Scientist: This site on a bacterial NadR/Ttd14 AAA domain-containing protein mixes aromatic and aliphatic side chains with charges of both signs. How does a 73-residue minibinder cover the greasy parts without stranding the polar ones?

The target is MRLLRVAIIGPESTGKTTLARDLANAYGTTWVHEYSREYLEGLGRPYEERDLAEIARGQIAAEKETTKTADRILFADTNLWVIKIWSEVKYGRCDPFIEEQLHAHRYDLTLLTAADLPWVPDPLRELPDDAARRDLFATYHRCLQEAGVVPSVVRGTGSSRLQSALEAVAKLLDANPCDGE

The starting binder is MVILRLLSREGDIRVYLVEIREPGEPPVYLTIIVRGKDIIEVLDRNGEPLNPHERRVWARYAFYIHFLVAREQ

Predicted structure:
Amino acid sequence: MRLLRVAIIGPESTGKTTLARDLANAYGTTWVHEYSREYLEGLGRPYEERDLAEIARGQIAAEKETTKTADRILFADTNLWVIKIWSEVKYGRCDPFIEEQLHAHRYDLTLLTAADLPWVPDPLRELPDDAARRDLFATYHRCLQEAGVVPSVVRGTGSSRLQSALEAVAKLLDANPCDGE
Amino acid sequence: MVILRLLSREGDIRVYLVEIREPGEPPVYLTIIVRGKDIIEVLDRNGEPLNPHERRVWARYAFYIHFLVAREQ
Repeated sequence: MRLLRVAIIGPESTGKTTLARDLANAYGTTWVHEYSREYLEGLGRPYEERDLAEIARGQIAAEKETTKTADRILFADTNLWVIKIWSEVKYGRCDPFIEEQLHAHRYDLTLLTAADLPWVPDPLRELPDDAARRDLFATYHRCLQEAGVVPSVVRGTGSSRLQSALEAVAKLLDANPCDGE
Repeated sequence: MVILRLLSREGDIRVYLVEIREPGEPPVYLTIIVRGKDIIEVLDRNGEPLNPHERRVWARYAFYIHFLVAREQ
């Protein structure tokens, strides 16, 4: 009997944290918080390349600790994909430790959250922040596809976003029935 | 929402005012000093060290702000 792992990733302000919490509540289990927030808040200086490996170590430890109280399924608000993408964007490379951990620790489902933006933007009216979030979403999607990870894209807001995610998780659970039940 | 406003540019050094807006919260303003793609300083709007609230907001948006800076080149 194995624990199923679901990652929620996506641009800022796409509701990842709320979704992770709501999914955990819906399935009577727990969720992993994004460790980078704690690390960066306490850092006292701008982060450097070496800090990304430390954030990755902290995220892995947080997931391991949270696994102890999870029941059948675990939801992670972010994962090492985010750290890899940020490392490559900033430094043009990624620490081998992060690459190794991505290879060794797989998720059963990856949910990629999209900003609630028009599919085809109006170039005369699109705000720079919205354009940046669209571009970042495309960067996540491309990086996952290049690594052979096919995400379930989650769109919308509020209850429709949660409903879309619940449908994807239900399919995962149907494909992985619990033994002895 | 995050808005970058270029305050000055000299060589490969740029200074931005960063406005961070969250629903139900007052805006937070940071000053960042950038060399190339690297954020080398993060300060409040007066050029002083961040208070605890500003540090938490910075920690939440640091990766995204870096992405925005890279786009501004």

Colleague: It starts mostly with its helix, helped by the tip of its first strand. Every structure and every shift in binding here is computed, and none is confirmed by measurement.

Scientist: Binder Leu68, on the helix, only grazes target Ala132. Should I prioritize Leu68Phe?

Colleague: No, predicted binding falls. The ring reaches target Pro128, Asp129 and Ala132, but binder Met1 and Val2 lose hold of Asp129, although binder Leu4 gains a backbone hydrogen bond there. The bulk may displace the strand.

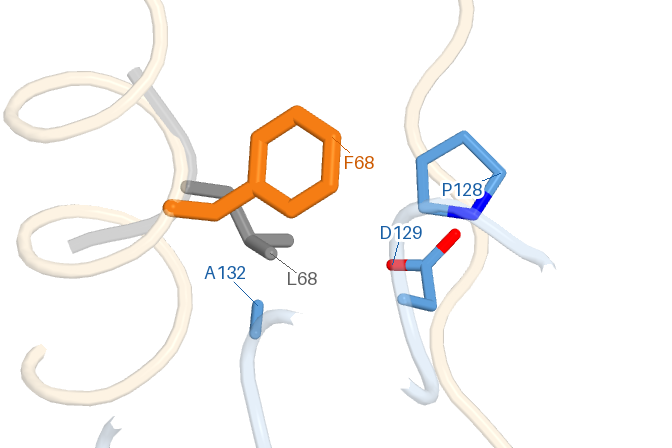
Leu68Phe beside target Pro128, Asp129 and Ala132, with the old side chain gray, the new one orange and target residues blue. Each close-up shows one of several predicted models, with close polar atoms joined by dashes; the discussion ignores those that don't recur across predictions.

Scientist: Binder His66 rests against target Val89 and Lys90. Is His66Asp harmful or helpful?

Colleague: Helpful, the prediction says, so it becomes the running best. Asp66 forms a salt bridge with target Lys90 and hydrogen bonds with Tyr47 and Trp86, while binder Trp58 also meets Tyr47. A carboxylate plausibly suits this cluster of hydrogen-bond donors.

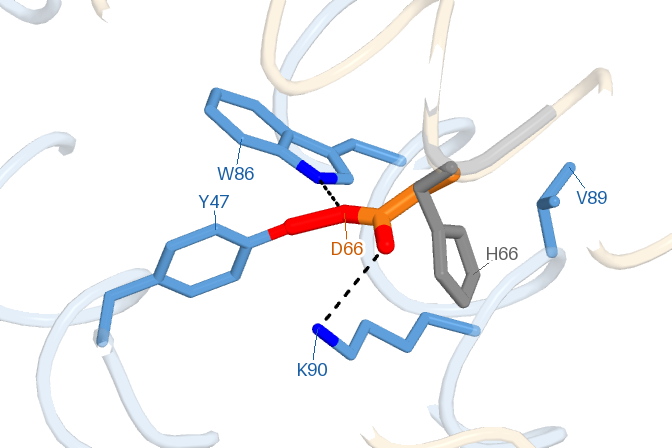
His66Asp with target Tyr47, Trp86, Val89 and Lys90.

Scientist: In this model, binder Phe63 sits among target Val82, Ile85, Trp86 and Leu136. Would Phe63Trp strengthen the grip?

Colleague: No, computed binding stays roughly level, so Phe63 remains. Tryptophan touches target Ile85, Trp86, Val89 and Leu136 and hydrogen-bonds to Tyr140. Either ring seems acceptable, though Phe63's neighbors differ between models, leaving its exact seat uncertain.

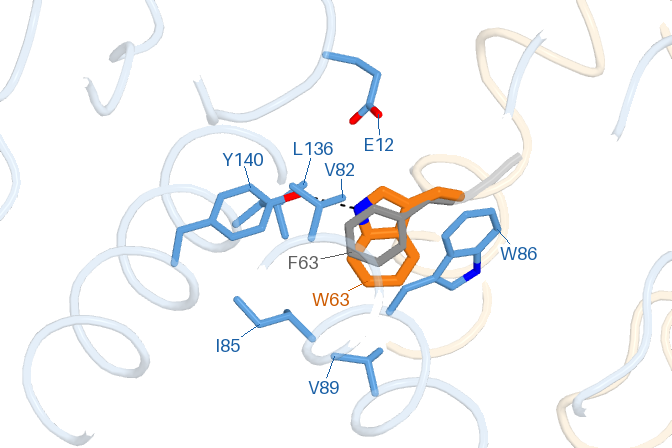
Phe63Trp with target residues including Ile85, Trp86, Leu136 and Tyr140.

Scientist: Binder Asp66 has those polar links to target Tyr47, Trp86 and Lys90. Does Asp66Phe deserve priority?

Colleague: Not particularly; expected binding is about unchanged, and Asp66 stays. The ring lies against target Val89 and Lys90, while binder Tyr61 gains a hydrogen bond to target Ser13 and binder Ala62 replaces Trp58 against target Tyr47. These contacts may offset the lost polar bonds.

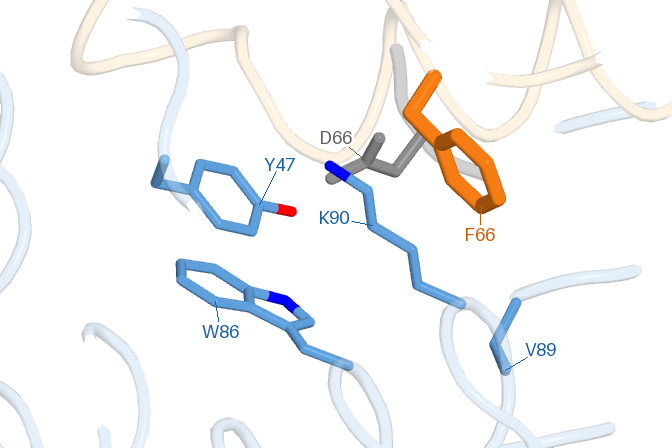
Asp66Phe with target Tyr47, Trp86, Val89 and Lys90.

Scientist: Binder Arg55 just brushes target Glu41. Does Arg55Phe hurt or help the complex?

Colleague: It is predicted to hurt. The ring hardly reaches target Leu40 and Glu41, and binder Arg56 loses its salt bridge to Glu41. The variant apparently gives up a charge near an acid while burying little.

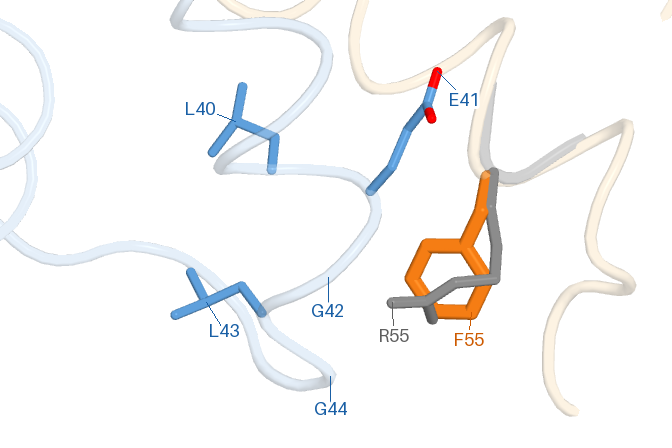
Arg55Phe near target Leu40 and Glu41.

Scientist: Binder Ala59 nestles against target Arg37, Leu40 and Glu41. Would Ala59Leu tighten the hold?

Colleague: No, the modelled hold weakens. Leucine keeps target Leu40 and Glu41 but loses Arg37, and binder Arg56 and Trp58 lose packing too, although the Tyr61 hydrogen bond reappears. The helices probably approach too closely here for a larger side chain.

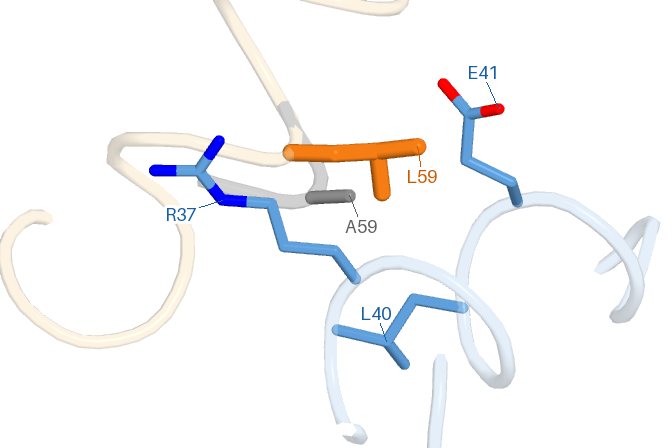
Ala59Leu with target Arg37, Leu40 and Glu41.

Scientist: Binder Arg71 touches target Ala132 and forms a salt bridge with Asp135. Should Arg71His be high on my list?

Colleague: No, move it down; predicted binding drops. Histidine makes no lasting contact with the target, so this short, polar ring seems to replace neither arginine's packing nor its charge pairing.

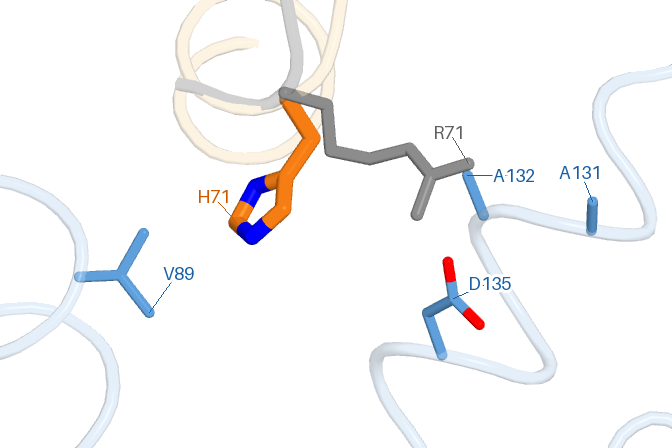
Arg71His near target Ala132 and Asp135.

Scientist: Binder Tyr61 leans on target Glu12. Is Tyr61Glu a liability or a benefit?

Colleague: Neither; it is computed as roughly neutral, and Tyr61 stays. Glutamate scarcely touches target Glu12, and binder Arg60 no longer sits close to the like charge of target Arg37. That relief may balance the lost ring contact.

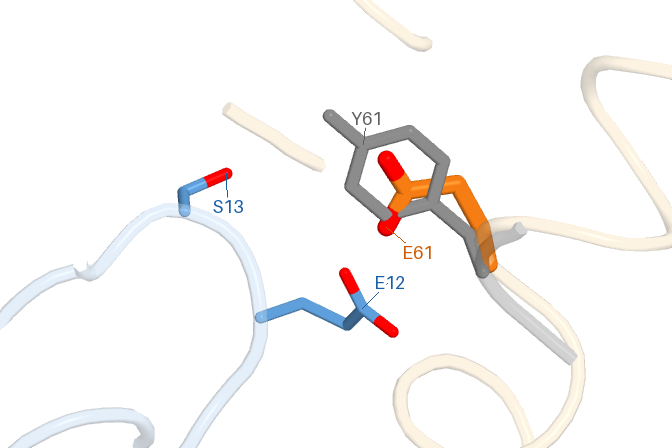
Tyr61Glu near target Glu12 and Ser13.

Scientist: Binder Arg56 lies along target Glu41 and forms a salt bridge with it. Would Arg56Ser firm up binding?

Colleague: No, expected binding stays about where it is, so Arg56 is kept. Serine hydrogen-bonds to the same glutamate, suggesting that a neutral polar partner can suffice.

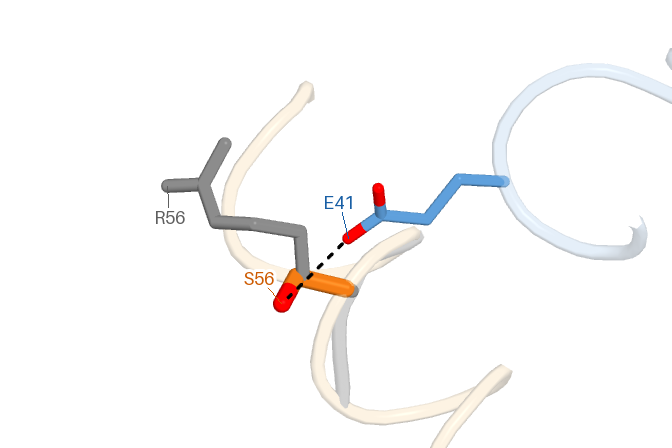
Arg56Ser with target Glu41.

Scientist: Binder Ala70 makes only glancing contact with target Val89. Should I prioritize Ala70Leu?

Colleague: Yes, predicted binding rises, and this variant is the new running best. Leucine settles against target Lys90, which also gains a backbone hydrogen bond with binder Lys37 and a salt bridge with binder Asp38. Some contacts fade, including Asp66's hydrogen bond to target Trp86. Leucine likely covers the lysine's hydrocarbon stem and helps position it for these partners.

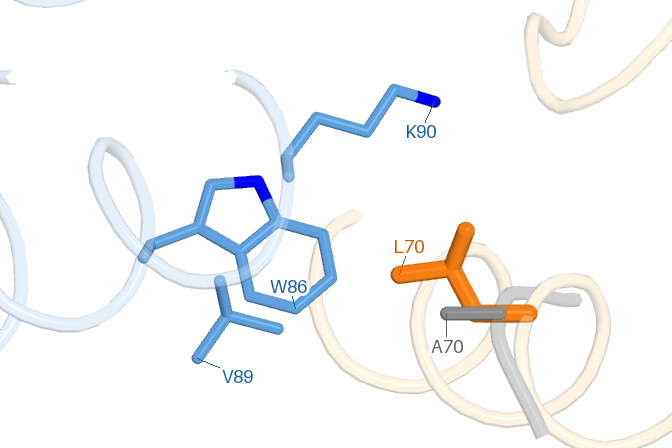
Ala70Leu with target Trp86, Val89 and Lys90.

Scientist: With Leu70 present, binder Asp66 touches target Trp86, hydrogen-bonds to Tyr47 and pairs with Lys90. Is Asp66Phe harmful or helpful now?

Colleague: Harmful, by prediction. The ring again meets target Val89 and Lys90, but binder Lys37 and Asp38 also lose their bonds to Lys90. Asp66 now seems to support a wider network, which could explain why a previously neutral substitution carries a cost.

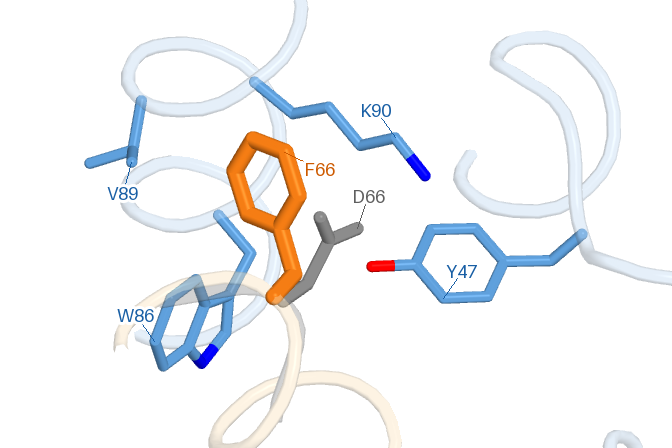
Asp66Phe in the Leu70 background, with target Tyr47, Trp86, Val89 and Lys90.

Scientist: Binder Ala62 sits against target Tyr47. Would Ala62Leu strengthen the grip?

Colleague: No, the computed grip loosens. Leucine adds contact with target Leu40, but binder Arg56 loses its salt bridge to target Glu41. Since serine is tolerated at 56, that loss may be only a symptom of bulk nudging the helix.

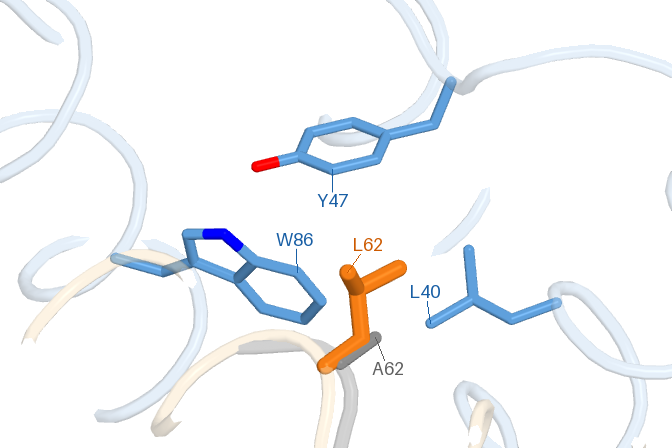
Ala62Leu with target Leu40, Tyr47 and Trp86.

Scientist: Binder Arg71 still touches target Ala132 and pairs with Asp135. Is Arg71Leu worth making early?

Colleague: There is no particular reason; predicted binding is about the same, and Arg71 stays. Leucine gives up the salt bridge but keeps target Ala132, which histidine does not. Packing may matter more than charge here, though the two variants have different backgrounds.

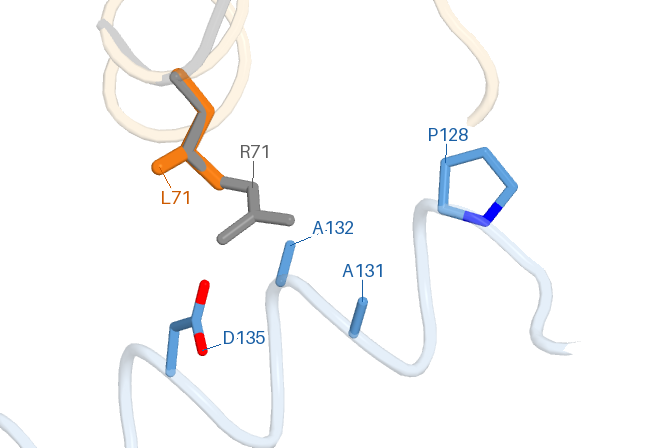
Arg71Leu near target Ala132 and Asp135.

Scientist: Binder Tyr64 contacts target Glu12, Asp129, Ala132, Arg133 and Leu136, and hydrogen-bonds to Asp129, backbone included. Does Tyr64Phe harm or help?

Colleague: It is predicted to help and becomes the running best. Phenylalanine keeps the same neighbors without the hydrogen bonds, and binder Met1 and Ile3 gain contact with target Pro128. Perhaps the hydroxyl does not repay the cost of shedding its water, or its removal lets the strand settle closer.

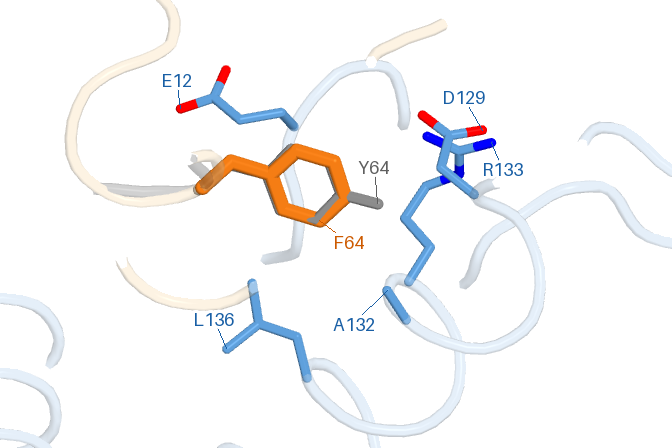
Tyr64Phe with target Glu12, Asp129, Ala132, Arg133 and Leu136.

Scientist: Binder Val2, on that strand, makes a backbone hydrogen bond to target Asp129. Would Val2Ile improve the hold?

Colleague: No, modelled binding is little changed, so Val2 remains. Isoleucine keeps the bond, as expected of a backbone interaction. Elsewhere, binder Phe67 gains target Val89, and binder Lys37 loses a hydrogen bond to the backbone of target Lys90.

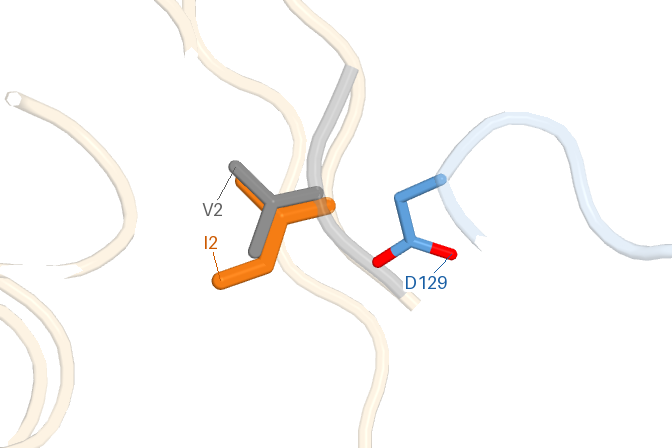
Val2Ile with target Asp129.

Scientist: Which design is best overall?

Colleague: The one carrying His66Asp, Ala70Leu and Tyr64Phe. It is predicted to bind far better than the start, with a confidently modelled interface.

Its sequence is MVILRLLSREGDIRVYLVEIREPGEPPVYLTIIVRGKDIIEVLDRNGEPLNPHERRVWARYAFFIDFLVLREQ

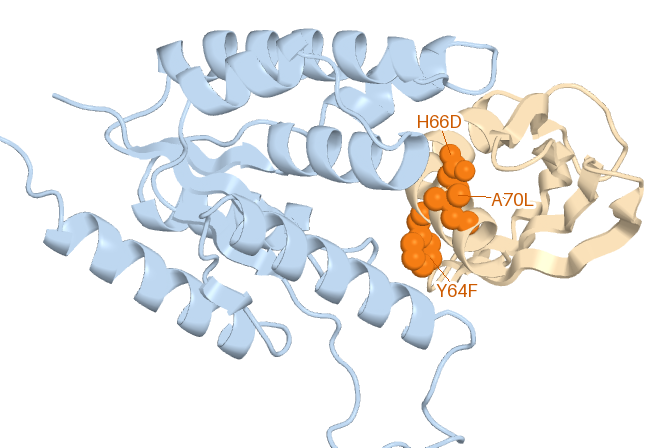
The whole final complex, with the target pale blue, the binder pale orange and side chains that differ from the start as orange spheres.

Scientist: So what does this target want from a binder?

Colleague: The predictions favor an aromatic core at binder positions 63, 64 and 67, covering target Trp86, Ala132 and Leu136. Phenylalanine or tryptophan serves at 63, while phenylalanine is preferred to tyrosine at 64. Around target Lys90, they favor aspartate at binder 66 and leucine at 70, supported by binder Lys37 and Asp38. Binder 71 can be arginine or leucine, both of which reach target Ala132, and binder 56 can be arginine or serine facing target Glu41. The first strand should stay against target Pro128 and Asp129.

They also favor keeping alanine at binder 59 and 62, where leucine seems too bulky. Avoid phenylalanine at binder 55 and 68, histidine at 71, and phenylalanine at 66 once the network around target Lys90 is in place.